# Side-chain swaps in a helical minibinder

The target is a carboxypeptidase regulatory-like domain-containing protein from a Planctomycetaceae bacterium: MANSKTRYCSHTGLALAALAMLFAQGCHKSEVQLGAVQGEVTLDGQPLADATVRFIPTAGGRTAFGRTDTKGHYKMLYSASASGALVGSMRVEITTGDPDAPTPTEKVPAKYNVSSELTAEVGSKSNVLDFPLTSK

The starting binder has 64 residues: SEELKKEIAKIVDDMQDLSDKSVKKMYELVKEHGGDPELAEIVRRIEQFAMKFFYGANVFLQNL

Predicted structure:
Amino acid sequence: MANSKTRYCSHTGLALAALAMLFAQGCHKSEVQLGAVQGEVTLDGQPLADATVRFIPTAGGRTAFGRTDTKGHYKMLYSASASGALVGSMRVEITTGDPDAPTPTEKVPAKYNVSSELTAEVGSKSNVLDFPLTSK
Amino acid sequence: SEELKKEIAKIVDDMQDLSDKSVKKMYELVKEHGGDPELAEIVRRIEQFAMKFFYGANVFLQNL
Repeated sequence: MANSKTRYCSHTGLALAALAMLFAQGCHKSEVQLGAVQGEVTLDGQPLADATVRFIPTAGGRTAFGRTDTKGHYKMLYSASASGALVGSMRVEITTGDPDAPTPTEKVPAKYNVSSELTAEVGSKSNVLDFPLTSK
Repeated sequence: SEELKKEIAKIVDDMQDLSDKSVKKMYELVKEHGGDPELAEIVRRIEQFAMKFFYGANVFLQNL
């Protein structure tokens, strides 16, 4: 960017090096390893519709979200432009209910959300991960 | 129009990152206050609203 024909190249060189470091930071930040994730959630053998599925990476990073349809099927979304979840180990939380409701409407026991015992491993390719839950 | 979609998607992604960091900080506050159940429920409700918003936004933007 600096277009100077003077001997002040040292200052121009430092500015270019700093700018290059900023670009390297941006490029590094934009490259994540994702695996596609889909599956089925059931409660007591029945499809659990309208449930939110969270994949929380145990090593850190962005949580991915999915929502089950009327047949209990979900797909994970990572961002506005990317589907799936980060590759690696996940703590999984599954919740139901309307956050707008004046009282809690959760149908799923705490062992699947607030005190979740659910885990998953996301590989770099397609992952089919089913969650057969029980109400007990 | 495609350029604008990408710019909006990037803004939504940045909002989601901030939301994730903010919710994490809120849970740390719950932990620092002995896991107060009332505070934990407040944070859980806020988190549920954030999830609803970002899931819907992501689905909408991916389908444009």

The site spans target strands carrying D50, T52, R54 and F65 to R67, with loops at R62 and T63, L77 to S83, and T96 to P104. The binder meets it mainly through helix 2, with support from helix 1.

All structures and outcomes here are computed predictions, not measurements. Each round changes the binder and compares the result with the best design so far.

## Round 1

Q: What does K52->R do in helix 2?

A: It is predicted to improve binding and is carried forward. Lysine pairs with target D100. Arginine instead forms a salt bridge with target D50, hydrogen-bonds to the G97 backbone and lies against R67 and P99. Its broad charged tip may gain enough to offset the like charge of R67.

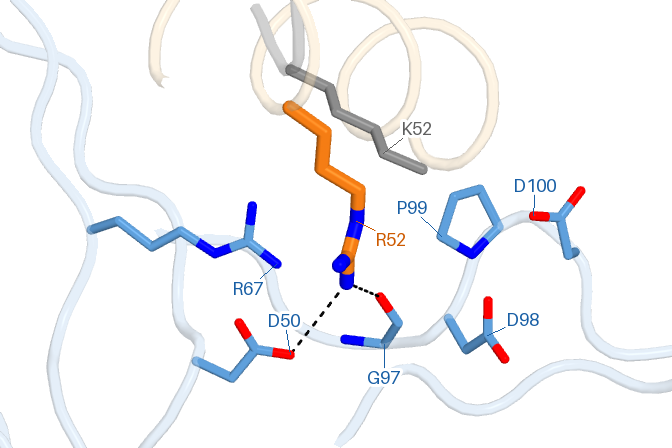
K52->R, old side chain gray and new orange, with target residues including D50, R67, G97 and D100 in blue. Throughout, dashed lines are the polar contacts of just the one model drawn; the text counts only contacts that most of the models share.

## Round 2

Q: How does R45->W fare in helix 2?

A: It ranks far lower and is dropped. Arginine hydrogen-bonds to the target backbone at P99, A101 and T103. Tryptophan probably cannot reproduce that network, though the variant has no reliable modelled placement to check.

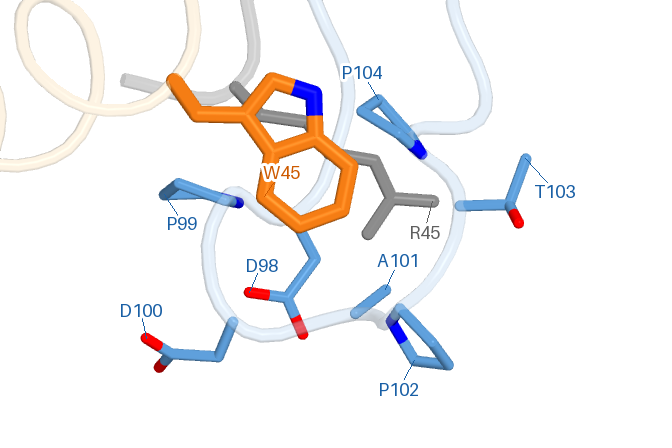
R45->W beside the target stretch from D98 to P104.

## Round 3

Q: What follows from R52->M?

A: The design ranks lower, so arginine stays. Methionine still touches target P99 but gives up the D50 salt bridge and G97 hydrogen bond, suggesting that this position needs polar bonding as well as length.

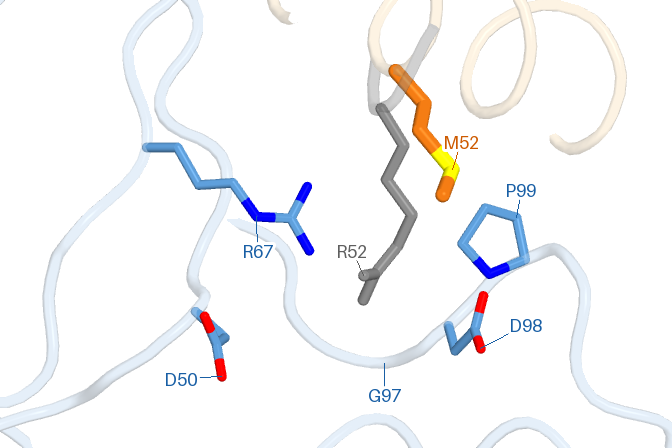
R52->M with target D50, R67, G97 and P99.

## Round 4

Q: Does D20->E in helix 1 matter?

A: The ranking holds about level, and aspartate stays. The longer glutamate still hydrogen-bonds to target T63 and reaches its backbone, but loses the salt bridge to R54, plausibly an even trade.

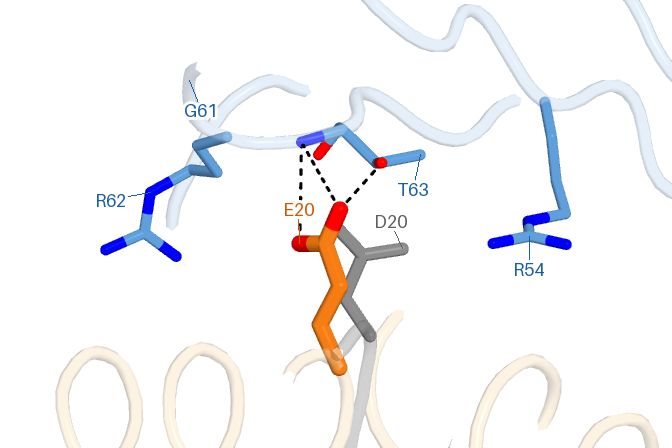
D20->E with target R54 and T63.

## Round 5

Q: What is the effect of A40->G in helix 2?

A: It is predicted to impair binding and is discarded. Alanine only grazes target V114, and glycine makes no lasting contact. Glycine's flexibility may loosen the helix; binder D20 also loses its bonds to target R54 and T63.

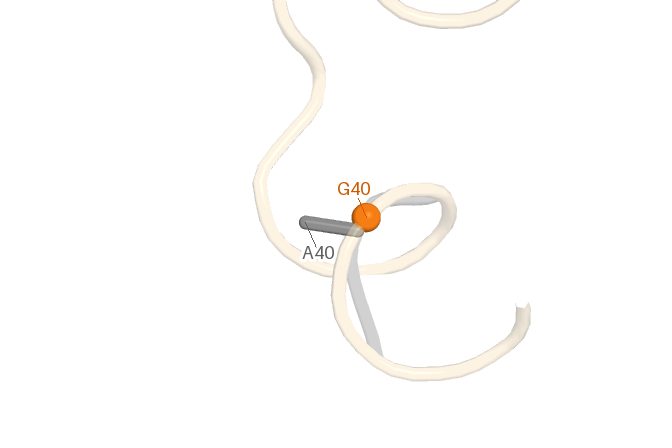
A40->G, with the old binder laid onto the new pose and no target residue near enough to draw.

## Round 6

Q: What happens with the charge reversal E41->K in helix 2?

A: This variant ranks far lower and is set aside. Glutamate rests against target P104, while the lysine variant cannot be placed with confidence. Charge may matter, but the proline contact does not explain so large a fall.

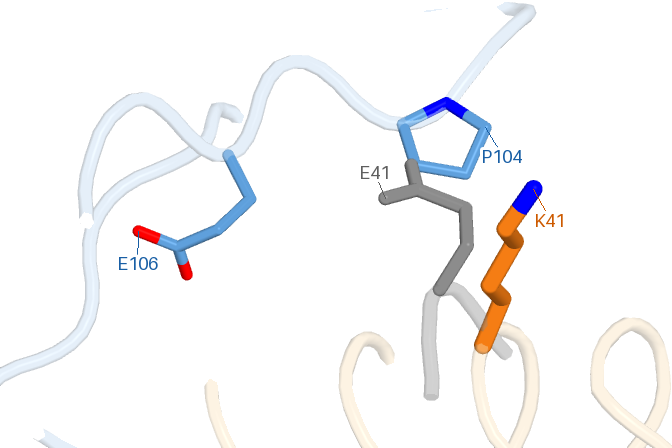
E41->K with target P104 and E106.

## Round 7

Q: How do E41->F and Y55->F fare together in helix 2?

A: The pair is predicted to impair binding severely, and neither is kept. Beforehand, binder E41 touches target P104, and binder Y55 lies across target F65, G66, R67 and L77. The new complex is too uncertain to read, and this round cannot separate the swaps.

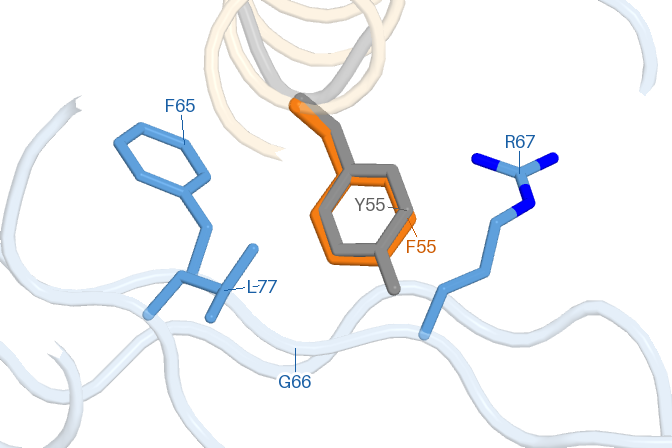
Y55->F with target F65, G66, R67 and L77.

## Round 8

Q: What does L61->Q do near the end of helix 2?

A: It ranks lower, and leucine remains. Both side chains touch target A80, whose methyl group probably suits a nonpolar partner better than an amide.

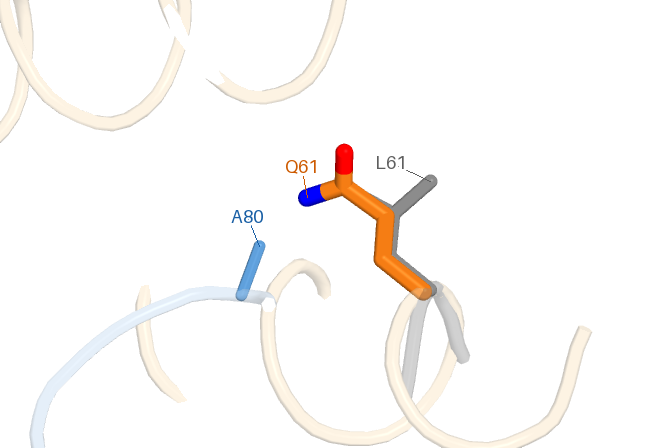
L61->Q beside target A80.

## Round 9

Q: How does M51->L in helix 2 compare?

A: Predicted binding is impaired, so methionine stays. Leucine keeps contact with target T52 and F65 and adds R54, but binder D20 loses its bonds to target R54 and T63. The branched side chain may fit less comfortably than flexible methionine.

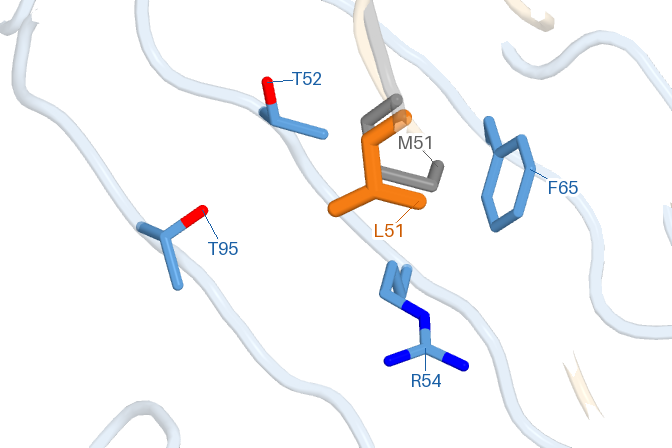
M51->L with target T52, R54 and F65.

## Round 10

Q: What comes of Q16->M in helix 1?

A: The swap ranks lower and is dropped. Methionine preserves contact with target F65 but lacks glutamine's hydrogen bond to the Y78 backbone, a likely source of the cost.

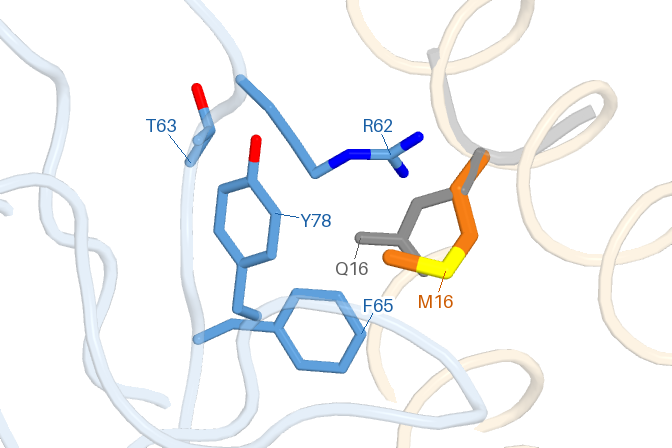
Q16->M with target F65 and Y78.

## Round 11

Q: What does E41->F do alone?

A: It ranks lower and is not kept. Contact with target P104 disappears, and the ring finds no stable partner. The fall is smaller than in round 7, suggesting that removing binder Y55's hydroxyl adds to the loss there.

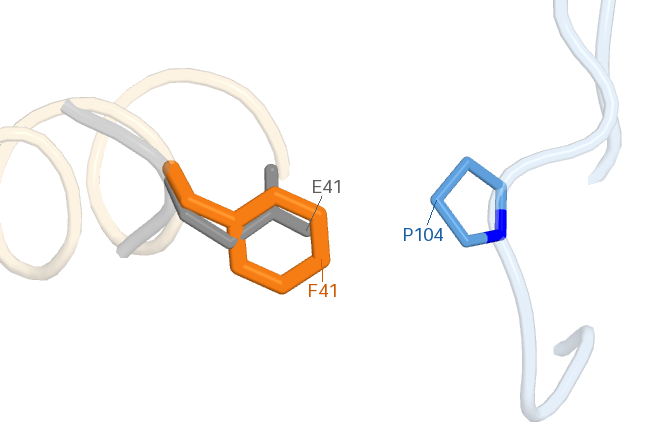
E41->F near target P104, with the old binder laid onto the new pose.

## Round 12

Q: Where does Q16->Y rank?

A: It ranks higher and joins the best design so far. Tyrosine lies against target R62 as well as F65, and hydrogen-bonds to the backbone of T63 instead of Y78. Given methionine's result, the advantage may lie in combining broad contact with a polar bond.

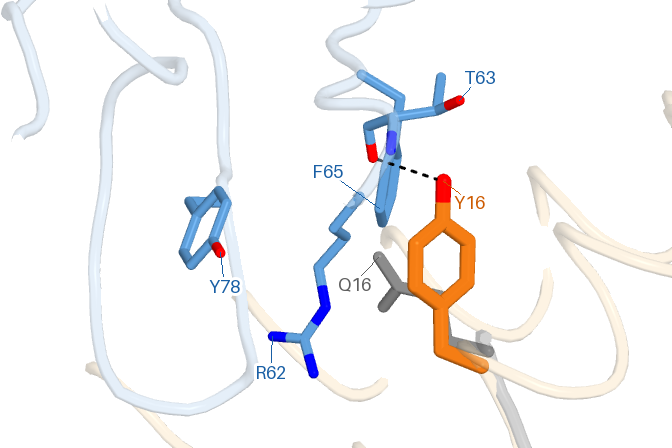
Q16->Y with target R62, T63, F65 and Y78.

## Round 13

Q: What is the effect of N58->F in helix 2?

A: Binding is predicted to improve, and the swap is kept. Asparagine touches target S79 and A80 and hydrogen-bonds to the S79 backbone. Phenylalanine gives up that bond but also reaches target F65, L77 and Y78, probably burying more nonpolar surface.

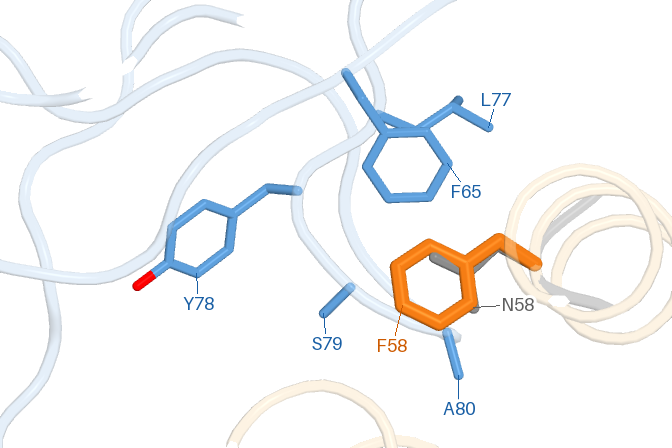
N58->F with target F65 and L77 to A80.

## Round 14

Q: Does E47->Q in helix 2 matter?

A: Predicted binding is about unchanged, so the swap is not adopted. Glutamate pairs with target R54 but sits near the negative E93, whereas glutamine only brushes R54. Lost attraction and relieved repulsion may cancel.

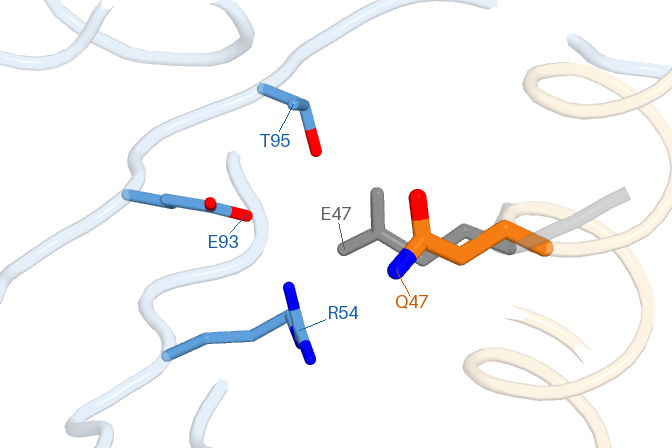
E47->Q with target R54, E93 and T95.

## Round 15

Q: What happens when D20->E and E47->Q come together?

A: The design ranks higher, and both are carried forward. Binder position 20 lets go of target T63 but keeps its R54 salt bridge, while binder position 47 sheds both its bridge to R54 and its repulsion from target E93. Each swap alone is about neutral, although D20->E is tested on an earlier design. Perhaps the longer acid serves R54 better once a competing acid is gone.

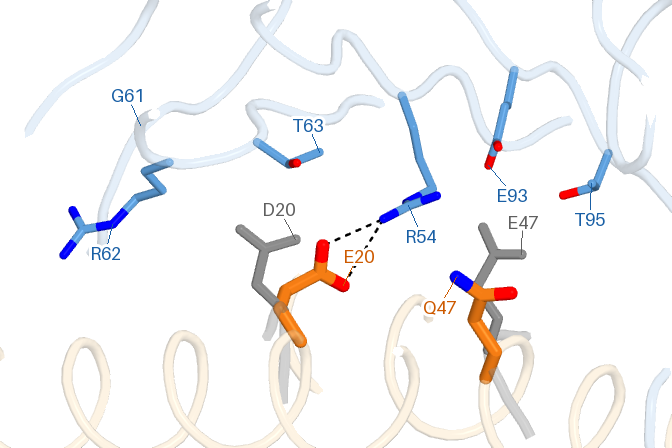
D20->E and E47->Q with target R54, T63 and E93.

## Round 16

Q: How does Q62->L fare at the end of helix 2?

A: It ranks about the same, and glutamine stays. Leucine loses hydrogen bonds to target S83 and the backbone of S79 and A82, but rests along A80 to A82. Nonpolar contact may compensate.

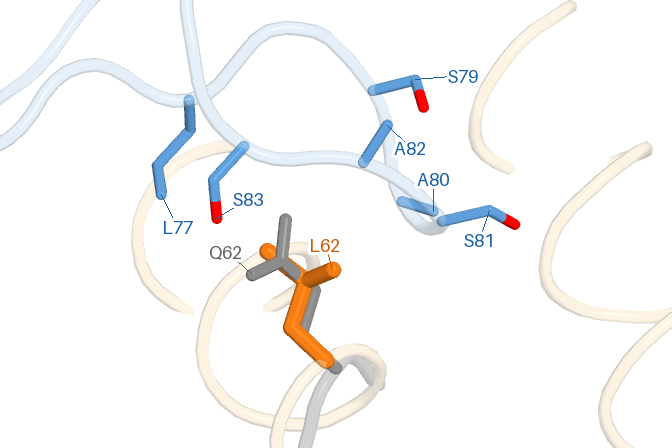
Q62->L with target S79 to S83.

## Round 17

Q: What does Y16->D do?

A: It is predicted to impair binding, so tyrosine remains. Aspartate forms a salt bridge with target R62 but loses the F65 contact and T63 backbone bond. The charge pair apparently cannot replace what tyrosine supplies.

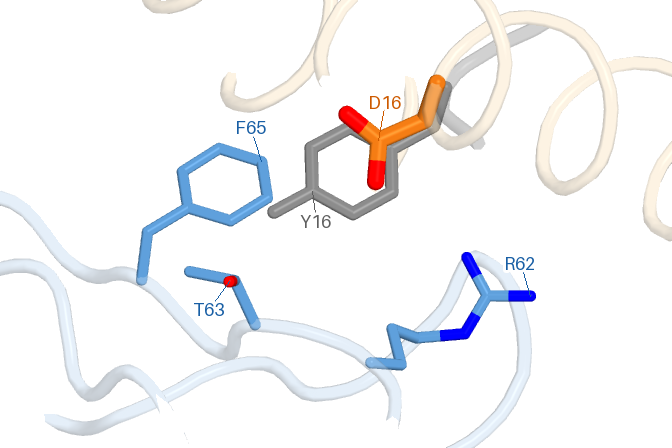
Y16->D with target R62, T63 and F65.

## Round 18

Q: What follows from F49->L in helix 2?

A: The ranking hardly moves, and phenylalanine is retained. Leucine keeps contact with target P99 but not D100, suggesting that covering the proline is enough here.

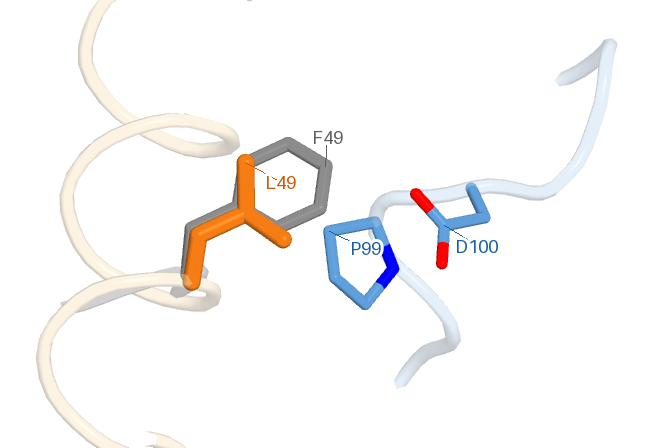
F49->L with target P99 and D100.

## Round 19

Q: How do E20->A and R45->D fare together?

A: They rank lower and are both dropped. Alanine loses the salt bridge to target R54. Aspartate touches target P99 but lacks arginine's backbone bonds along that loop. Either loss could be responsible.

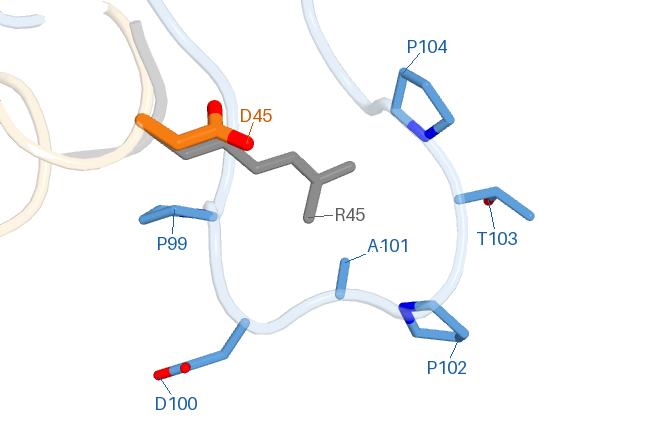
R45->D with target P99 to P104.

## The final design

The best design overall comes from round 15 and ranks far higher than the start. It carries Q16->Y, D20->E, E47->Q, K52->R and N58->F, and its interface is predicted with confidence.

Final sequence: SEELKKEIAKIVDDMYDLSEKSVKKMYELVKEHGGDPELAEIVRRIQQFAMRFFYGAFVFLQNL

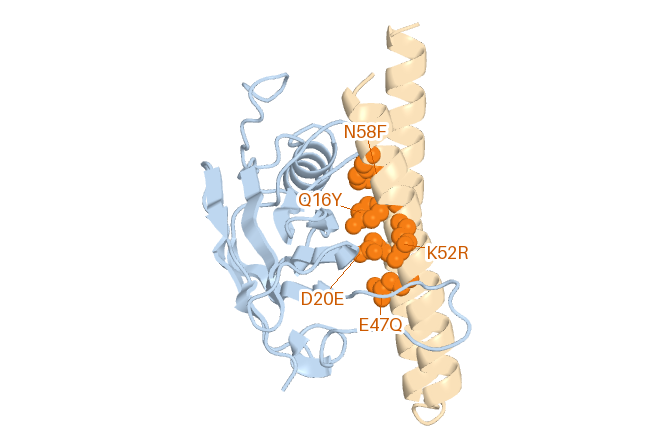
The final complex, target pale blue and binder pale orange, with side chains that differ from the start as orange spheres.

## What this target wants

The predictions favor aromatic and nonpolar cover around target F65 and L77 to A80: tyrosines at binder positions 16 and 55, phenylalanine at 58, methionine at 51 and leucine at 61.

Around that patch, they favor arginine at binder position 52, reaching target D50 and G97, and arginine at 45, bonding to the backbone of the target's proline-rich loop. Near target R54, they prefer binder E20 combined with neutral Q47. Binder positions 49 and 62 tolerate leucine.

The models argue against glycine at binder position 40, lysine or phenylalanine at 41, tryptophan at 45, leucine at 51 and glutamine at 61. They also disfavor methionine at 16 or 52, and trading the tyrosine at 16 for aspartate, even when a salt bridge results.